# An antibody Fv against a TetR/AcrR family regulator

The target is a TetR/AcrR family transcriptional regulator from Bacillota: MKYDTNKKMTKFAERTLKEFAKILFWTLKTKPLEKITINELCEKANYPRATFYNYFDDINDLLNYCWQRIASDMVVDNYDSLTPEKRPYILFERCYDYLNGYRDNIAKIMTHNTNDGRFAESLRKYIRQQIYTILVTCPPSKKYQLSYDQMSEHYANTIHMILDWSFIRKNQMDKEEAMEALRYLIGGIQ

The starting Fv, with heavy and light chains each numbered sequentially: VH: EVKLVESGGGLVQPGGSLKLSCAASGITLRRDIMSWVRQTPEKRLEWVAYIESDGSDTYYPDTVKGRFTISRDNAKNSLYLQMSSLRSEDTAMYYCARDPDSPLFFQGMDVWGAGTTVTVSS VL: DIQMTQSPSSLSASLGGKVTITCKASQDLIFGAAWYQHKPGKGPRLLIQYDFKLQPDIPSRFTGSGSGRDYSFSISNLEPEDIAIYYCLQNDGSPTFGGGTQLEIK

Structure prediction before any mutation:
Amino acid sequence: MKYDTNKKMTKFAERTLKEFAKILFWTLKTKPLEKITINELCEKANYPRATFYNYFDDINDLLNYCWQRIASDMVVDNYDSLTPEKRPYILFERCYDYLNGYRDNIAKIMTHNTNDGRFAESLRKYIRQQIYTILVTCPPSKKYQLSYDQMSEHYANTIHMILDWSFIRKNQMDKEEAMEALRYLIGGIQ
Amino acid sequence: EVKLVESGGGLVQPGGSLKLSCAASGITLRRDIMSWVRQTPEKRLEWVAYIESDGSDTYYPDTVKGRFTISRDNAKNSLYLQMSSLRSEDTAMYYCARDPDSPLFFQGMDVWGAGTTVTVSS
Amino acid sequence: DIQMTQSPSSLSASLGGKVTITCKASQDLIFGAAWYQHKPGKGPRLLIQYDFKLQPDIPSRFTGSGSGRDYSFSISNLEPEDIAIYYCLQNDGSPTFGGGTQLEIK
């Protein structure tokens, strides 16, 4: 069966997915996503290829599962009690604090998986889809001049750029600098 | 300031039962894999149970399978080990330990308690 | 289960010296070995995680290396605080520890 984020998984399925996710991210520290094969992942996980295909069409599906797992670690306490205007900033601050705990791993992965590669493309697409879903389910009271598709792409690219300057490039932004960059770049639209 | 505190150890006769507790502070256990590890009198470390972050799956080595049950109460930020049919070889210092459950990072059990002693003797 | 054969079981060295502890796995490891320090009255302390990265606040005189089945852990410039039992750990399968190495300082 193909992976479905809205389905409650069995105990066996959840363990299997977590094992593939762990091995994928371990392997990303030594090679680009483009060079990782399903055979390699299955061999390392000690599962037949059929087991992988029960859950995923390809490695991109597995990577989307990994994004969901990582995002679930970024839960904000009392999120529903926050005003819509504060939510993006509190979410980003949580994201920054979480990623800050994993700088060495991020650096190793990004050594082999550059911003123009499929790994970074997958992350940008995931962020865009999450923002689009938020805009559709919790529409702002004031209409945008651009479509939700265009706005979600803008926000996703902005977030990705700030994360790149915070964790990947030389002369990295600290948390205060990253938060100010976010305020400047998304607050200017309002 | 993550802190784990074990309790519930003591002296018990063979065939007896005992329940260990581990209270966490400074973290929310809800997202972590939790383990029990014991140190025998011979100074060997042995993993004896772990439980998935949501409590859905538990795992045991053959040496304790069927006799030990790990459980968690995420609302109380607590971990438990129910031990039954205890044997003299179960005598050890028992530790609870936290392992972050994230594909981004896999480093091992990084936070441990100071342990609680279980002695099984006739 | 994967077995970790740790040697030596004990060793003694002088202050300022260097020691090396080894672990051999019963099969090739994907993730390698982590290394723990254990002192009386405290819980085990993670020193070196699976990719040989030092944990925060662990001095660079602690090092780990290895691949396949063969893993090494070294302490250079020995200090009195290093008196402890040291363990390797694998978690490719169910977690298993090496038998431990008691370090003494002469």

All structures and mutation effects described here are computed predictions, not measurements.

## Around target Lys22 and Trp26

Binding after heavy F106K and light F31Y is predicted to be much stronger than for the starting design. Both phenylalanines lay against target Lys22 and Trp26, and their replacements keep only Trp26. The pose shifts: heavy Asp101 trades its salt bridge to target Arg69 for one to Lys22, which also hydrogen-bonds to the heavy Ser102 backbone. Freeing Lys22 for polar partners may explain the gain, though neither mutation is isolated. This mutant becomes the reference, the design on which new mutations are made and judged.

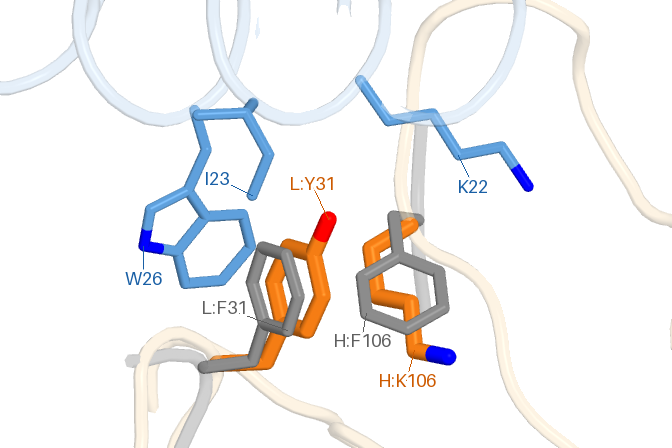
Light F31Y and heavy F106K beside target Lys22, Ile23 and Trp26, with old side chains gray, new ones orange and target residues blue. In every panel, a dashed line is a polar contact in that particular model; only those that persist from model to model count as bonds in the text.

From what the model says, heavy K106E with Q107E likely diminishes binding. Glu106 leaves target Trp26 for a salt bridge with Lys22, and Glu107 hydrogen-bonds to target Tyr102. These polar gains may not repay the loss of contact with the tryptophan, and the reference stands.

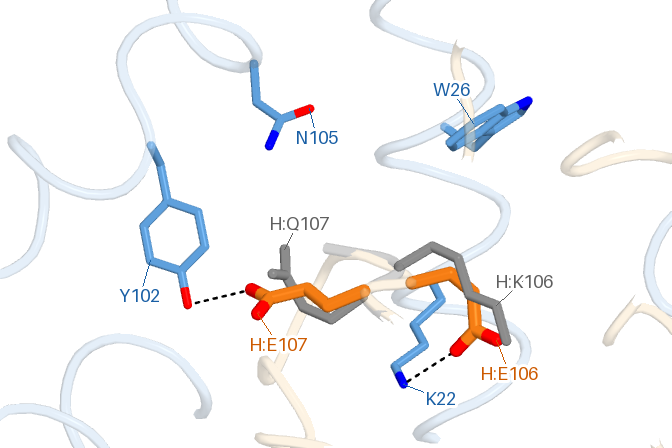
Heavy K106E and Q107E with target Lys22, Trp26, Tyr102 and Asn105.

## The heavy CDR3 loop and its neighbors

Heavy D57E and L104M with light D51E likely make a poorer binder than the reference. Glu57 loses the salt bridge to target Lys11. Met104 gives up target Cys66 and reaches Tyr98 and Tyr102, while light Glu51 keeps target Lys29 but loses Lys108. The longer acids preserve charge but apparently not its placement, although the cost cannot be assigned to one mutation.

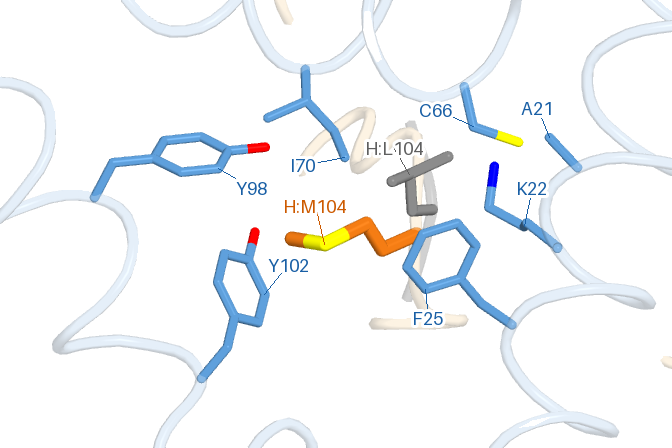
Heavy L104M among target Phe25, Cys66, Ile70, Tyr98 and Tyr102.

Predicted binding after heavy I33V, D101Y and S102L is weaker. Position 33 had only grazed target Lys18. Tyr101 meets target Arg69 and Asp73 but forfeits the salt bridges to Lys18 and Lys22, and Leu102 loses the backbone hydrogen bond to Lys22. Removing an acid from between these lysines is a plausible cause.

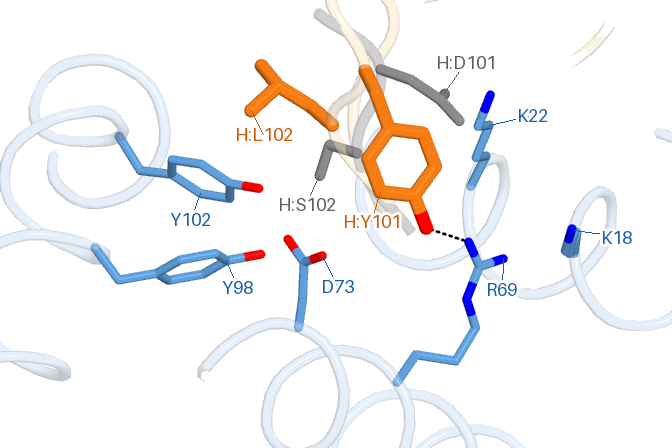
Heavy D101Y and S102L near target Lys18, Lys22, Arg69, Asp73 and Tyr102.

The model suggests that heavy P103N with F105L greatly diminishes binding. Pro103 rested against target Arg69, Ile70 and Asp73, whereas asparagine makes only glancing contacts. Leu105 retains target Phe25, Tyr102 and Asn105 but loses Ile109. The loop gives up a rigid residue and an aromatic ring together, and either could matter.

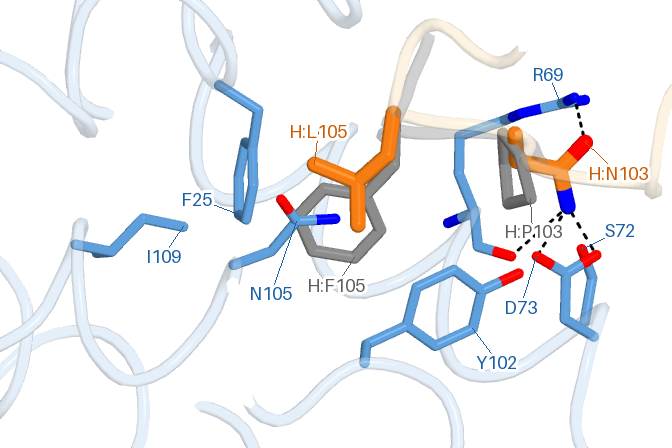
Heavy P103N and F105L with target Phe25, Arg69, Asp73, Tyr102 and Ile109.

Heavy R31F and P103Q with light K53I likely yield a poorer binder than the reference. Phe31 replaces a repulsion from target Arg94 with packing, and light Ile53 adds contact with target Lys108. Gln103 hydrogen-bonds to target Arg69 and Asp73 but leaves Ile70. Meanwhile heavy Asp101 loses target Lys18 and the heavy Ser102 backbone loses Lys22, suggesting that proline helps position its neighbors.

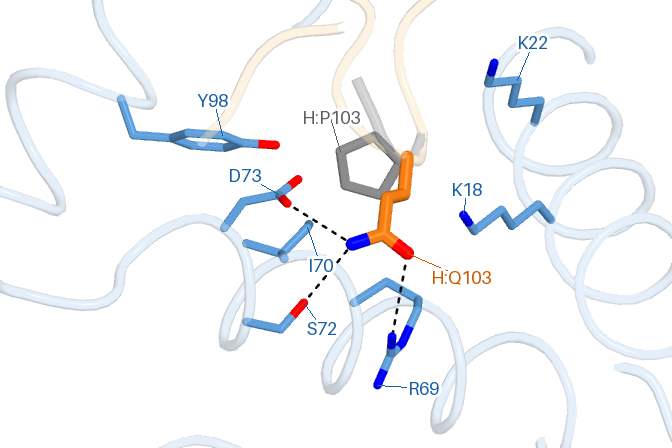
Heavy P103Q near target Lys18, Lys22, Arg69, Ile70 and Asp73.

Binding after heavy L104V is predicted to be stronger. Valine touches the same target residues as leucine, Phe25, Cys66 and Ile70, so the contacts alone do not explain the gain. A compact, branched side chain may fit this hydrophobic pocket with less strain. The mutant becomes the reference.

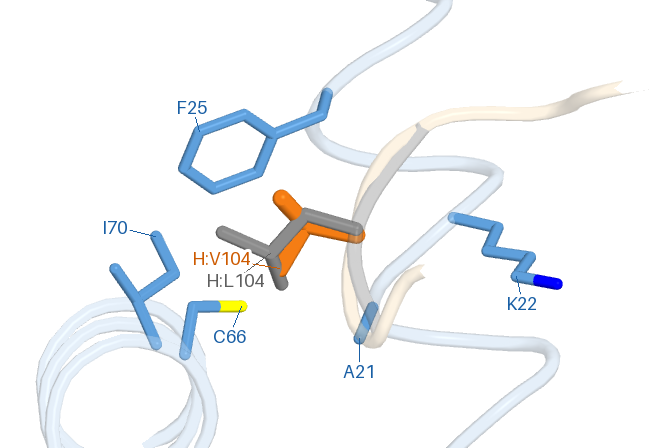
Heavy L104V beside target Phe25, Cys66 and Ile70.

According to the model, heavy D57L, S102T and V104A together likely diminish binding. Leu57 lies against target Lys11 and Arg15 but cannot form a salt bridge, Thr102 loses the backbone hydrogen bond to target Lys22, and Ala104 no longer reaches Cys66. Alanine may underfill the pocket, though the polar losses could equally be responsible.

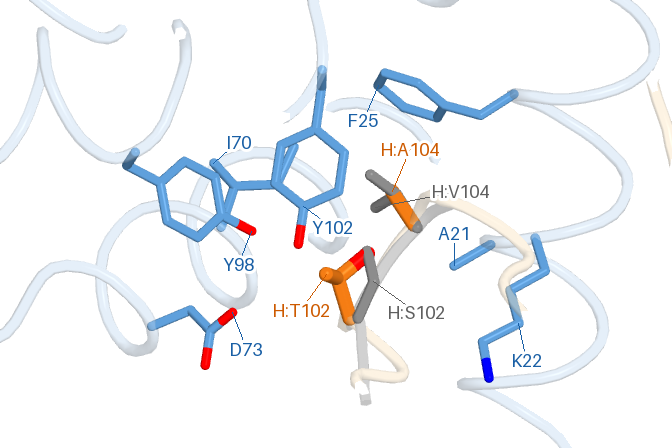
Heavy V104A and S102T with target Lys22, Phe25, Ile70 and Tyr102.

## The aromatic surface and the heavy CDR2 edge

Heavy F105T with light Y31E likely gives a far poorer binder than the reference. Heavy Phe105 lay against target Phe25, Tyr102 and Asn105, and light Tyr31 against Trp26. With both rings gone, the model cannot place the antibody reliably, so no new contacts can be read.

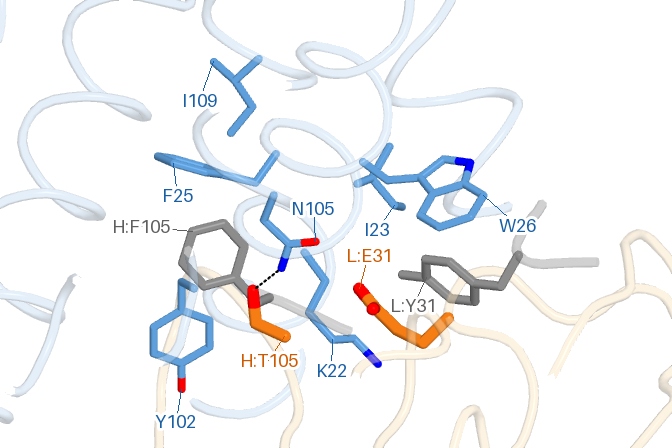
Heavy F105T and light Y31E with target Phe25, Trp26, Tyr102 and Asn105.

Binding after heavy F105M and light Y31G is expected to be much weaker. Again the complex has no dependable pose. Methionine keeps position 105 hydrophobic, but that is evidently not enough when glycine also removes a ring from beside target Trp26.

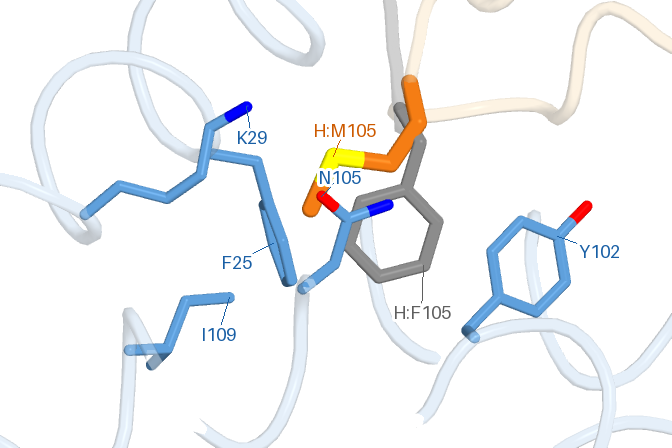
Heavy F105M near target Phe25, Tyr102, Asn105 and Ile109.

From what the model says, heavy G55L likely has little effect on binding. Glycine had no steady partner, and leucine reaches target Glu14. Heavy Asp54 gains a salt bridge to target Arg69, while heavy Arg31 loses a hydrogen bond to the target Asp73 backbone. These changes may cancel, and the reference is unchanged.

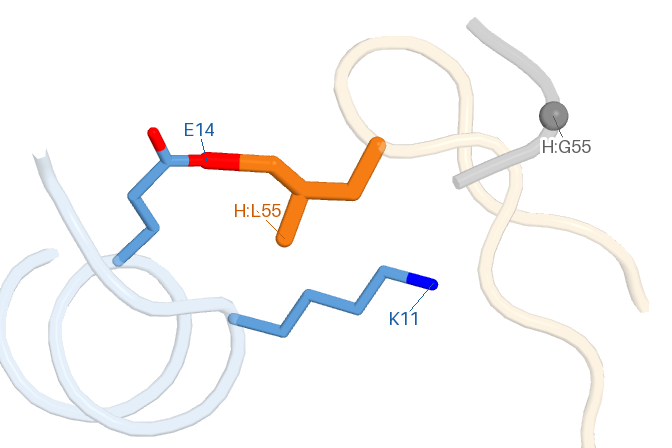
Heavy G55L near target Lys11 and Glu14, with the old binder laid onto the new pose.

Heavy F105Q likely makes a far poorer binder than the reference. Glutamine still touches target Phe25, Tyr102 and Asn105 and even hydrogen-bonds to Asn105, though heavy Arg31 loses its bond to the target Asp73 backbone. This single mutation isolates position 105. A polar amide seems a poor substitute for a flat, nonpolar ring among aromatic neighbors, consistent with every other mutant that replaces this phenylalanine.

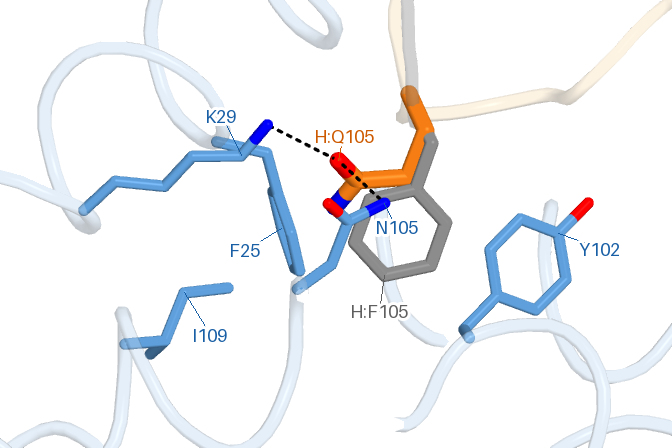
Heavy F105Q among target Phe25, Tyr102, Asn105 and Ile109.

Predicted binding after heavy D57E and light Y50F is about the same. Glu57 stays against target Lys11 without the salt bridge, while light Phe50 settles onto target Trp26, which tyrosine only brushed. The changes may offset each other, or both may be minor. Neither is kept.

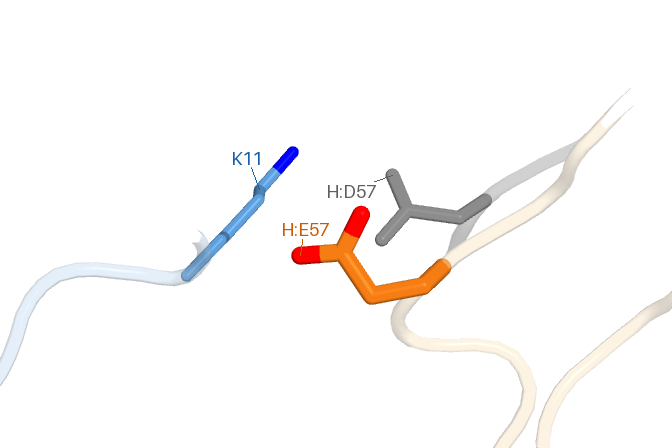
Heavy D57E beside target Lys11.

## The light-chain rim

The model indicates that heavy G55L and Q107E with light G93K likely enhance binding. Leu55 lies against target Lys11 and Glu14, and Glu107 largely withdraws from target Tyr102. Where glycine had no steady contact, light Lys93 forms a salt bridge with target Glu19 and a hydrogen bond to the Ala45 backbone. Since G55L alone was neutral and Q107E appeared in a poorer mutant, the lysine is the likeliest contributor, though it is not tested alone. All three mutations enter the reference.

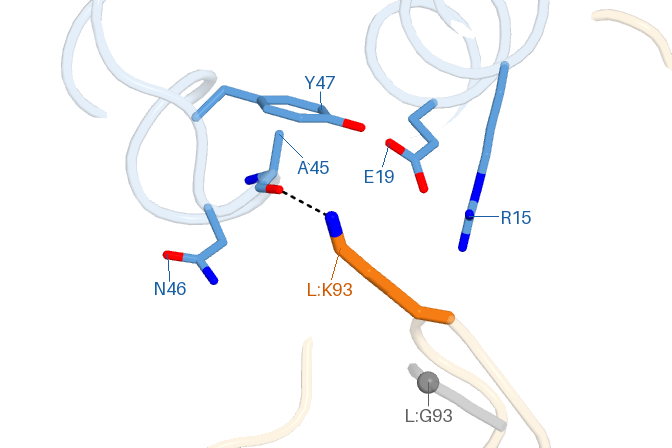
Light G93K near target Glu19, Ala45, Asn46 and Tyr47.

Light Y50R likely gives a poorer binder than the reference. Tyr50 rests on target Trp26 in the current reference, but arginine scarcely reaches it, and light Lys93 loses its bond to the target Ala45 backbone. With phenylalanine tolerated earlier, this position appears to prefer a ring to a flexible cation.

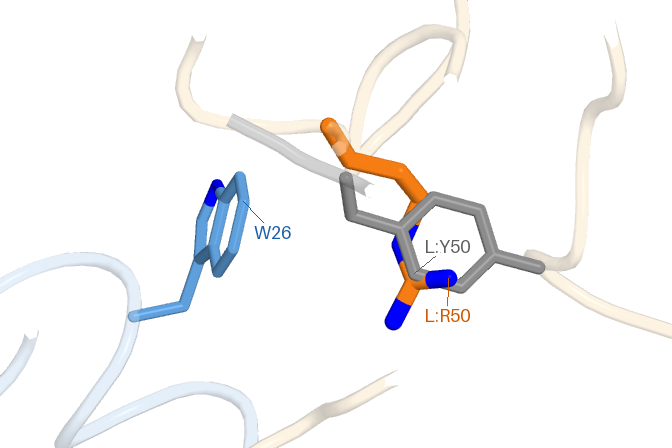
Light Y50R beside target Trp26.

Binding after heavy K106I and light D51Q is predicted to be weaker. Ile106 contacts target Lys22 instead of Trp26. Light Gln51 still touches target Trp26 and Lys29, but loses the salt bridges to Lys29 and Lys108. Escaping repulsion from target Asp104 apparently does not compensate, although the two mutations cannot be separated.

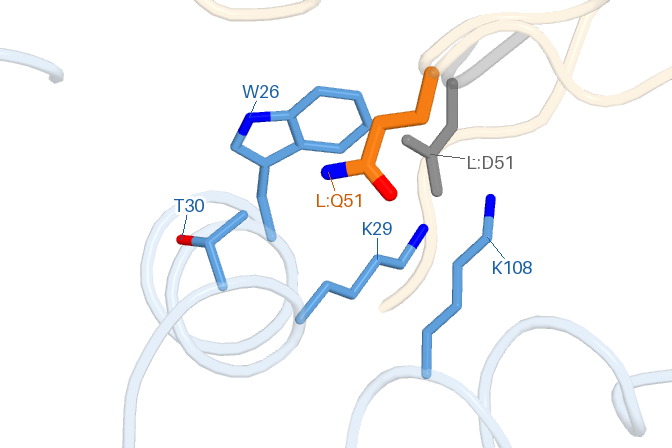
Light D51Q with target Trp26, Lys29 and Lys108.

## What the target asks of a binder

The best design carries heavy G55L, L104V, F106K and Q107E with light F31Y and G93K. It has a confidently modelled interface and is predicted to bind far better than the start.

Its sequence is: VH: EVKLVESGGGLVQPGGSLKLSCAASGITLRRDIMSWVRQTPEKRLEWVAYIESDLSDTYYPDTVKGRFTISRDNAKNSLYLQMSSLRSEDTAMYYCARDPDSPVFKEGMDVWGAGTTVTVSS VL: DIQMTQSPSSLSASLGGKVTITCKASQDLIYGAAWYQHKPGKGPRLLIQYDFKLQPDIPSRFTGSGSGRDYSFSISNLEPEDIAIYYCLQNDKSPTFGGGTQLEIK

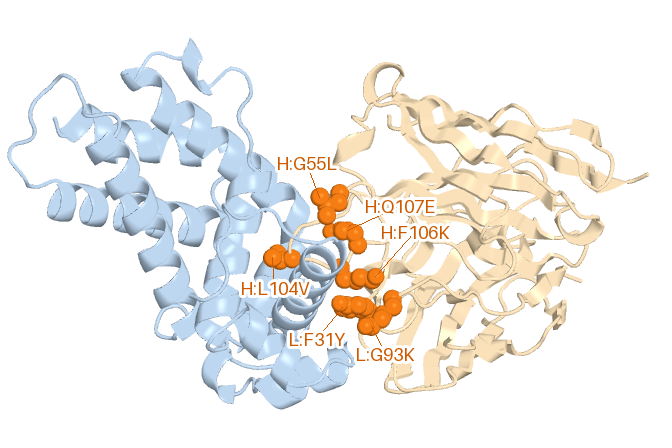
The final complex, with the target pale blue, the binder pale orange and side chains that differ from the start as orange spheres.

The predictions favor a nonpolar tip on heavy CDR3: proline at 103 against target Arg69, Ile70 and Asp73, valine at 104 against Phe25, Cys66 and Ile70, and phenylalanine at 105 against Phe25 and Tyr102. Single mutations support the last two most directly. Target Trp26 is best covered by aromatic rings at light 31 and 50, together with heavy Lys106.

Around this core, the predictions favor matched charges: heavy Asp101 for target Lys18 and Lys22, light Asp51 for Lys29 and Lys108, and light Lys93 for Glu19, although this evidence comes from combined mutations. Heavy 55 and 57 appear more tolerant. The changes to avoid are replacing heavy Pro103 or Phe105, uncovering target Trp26, and neutralizing heavy Asp101 or light Asp51. New hydrogen bonds do not rescue predicted binding in the mutants that give up the proline or the phenylalanine.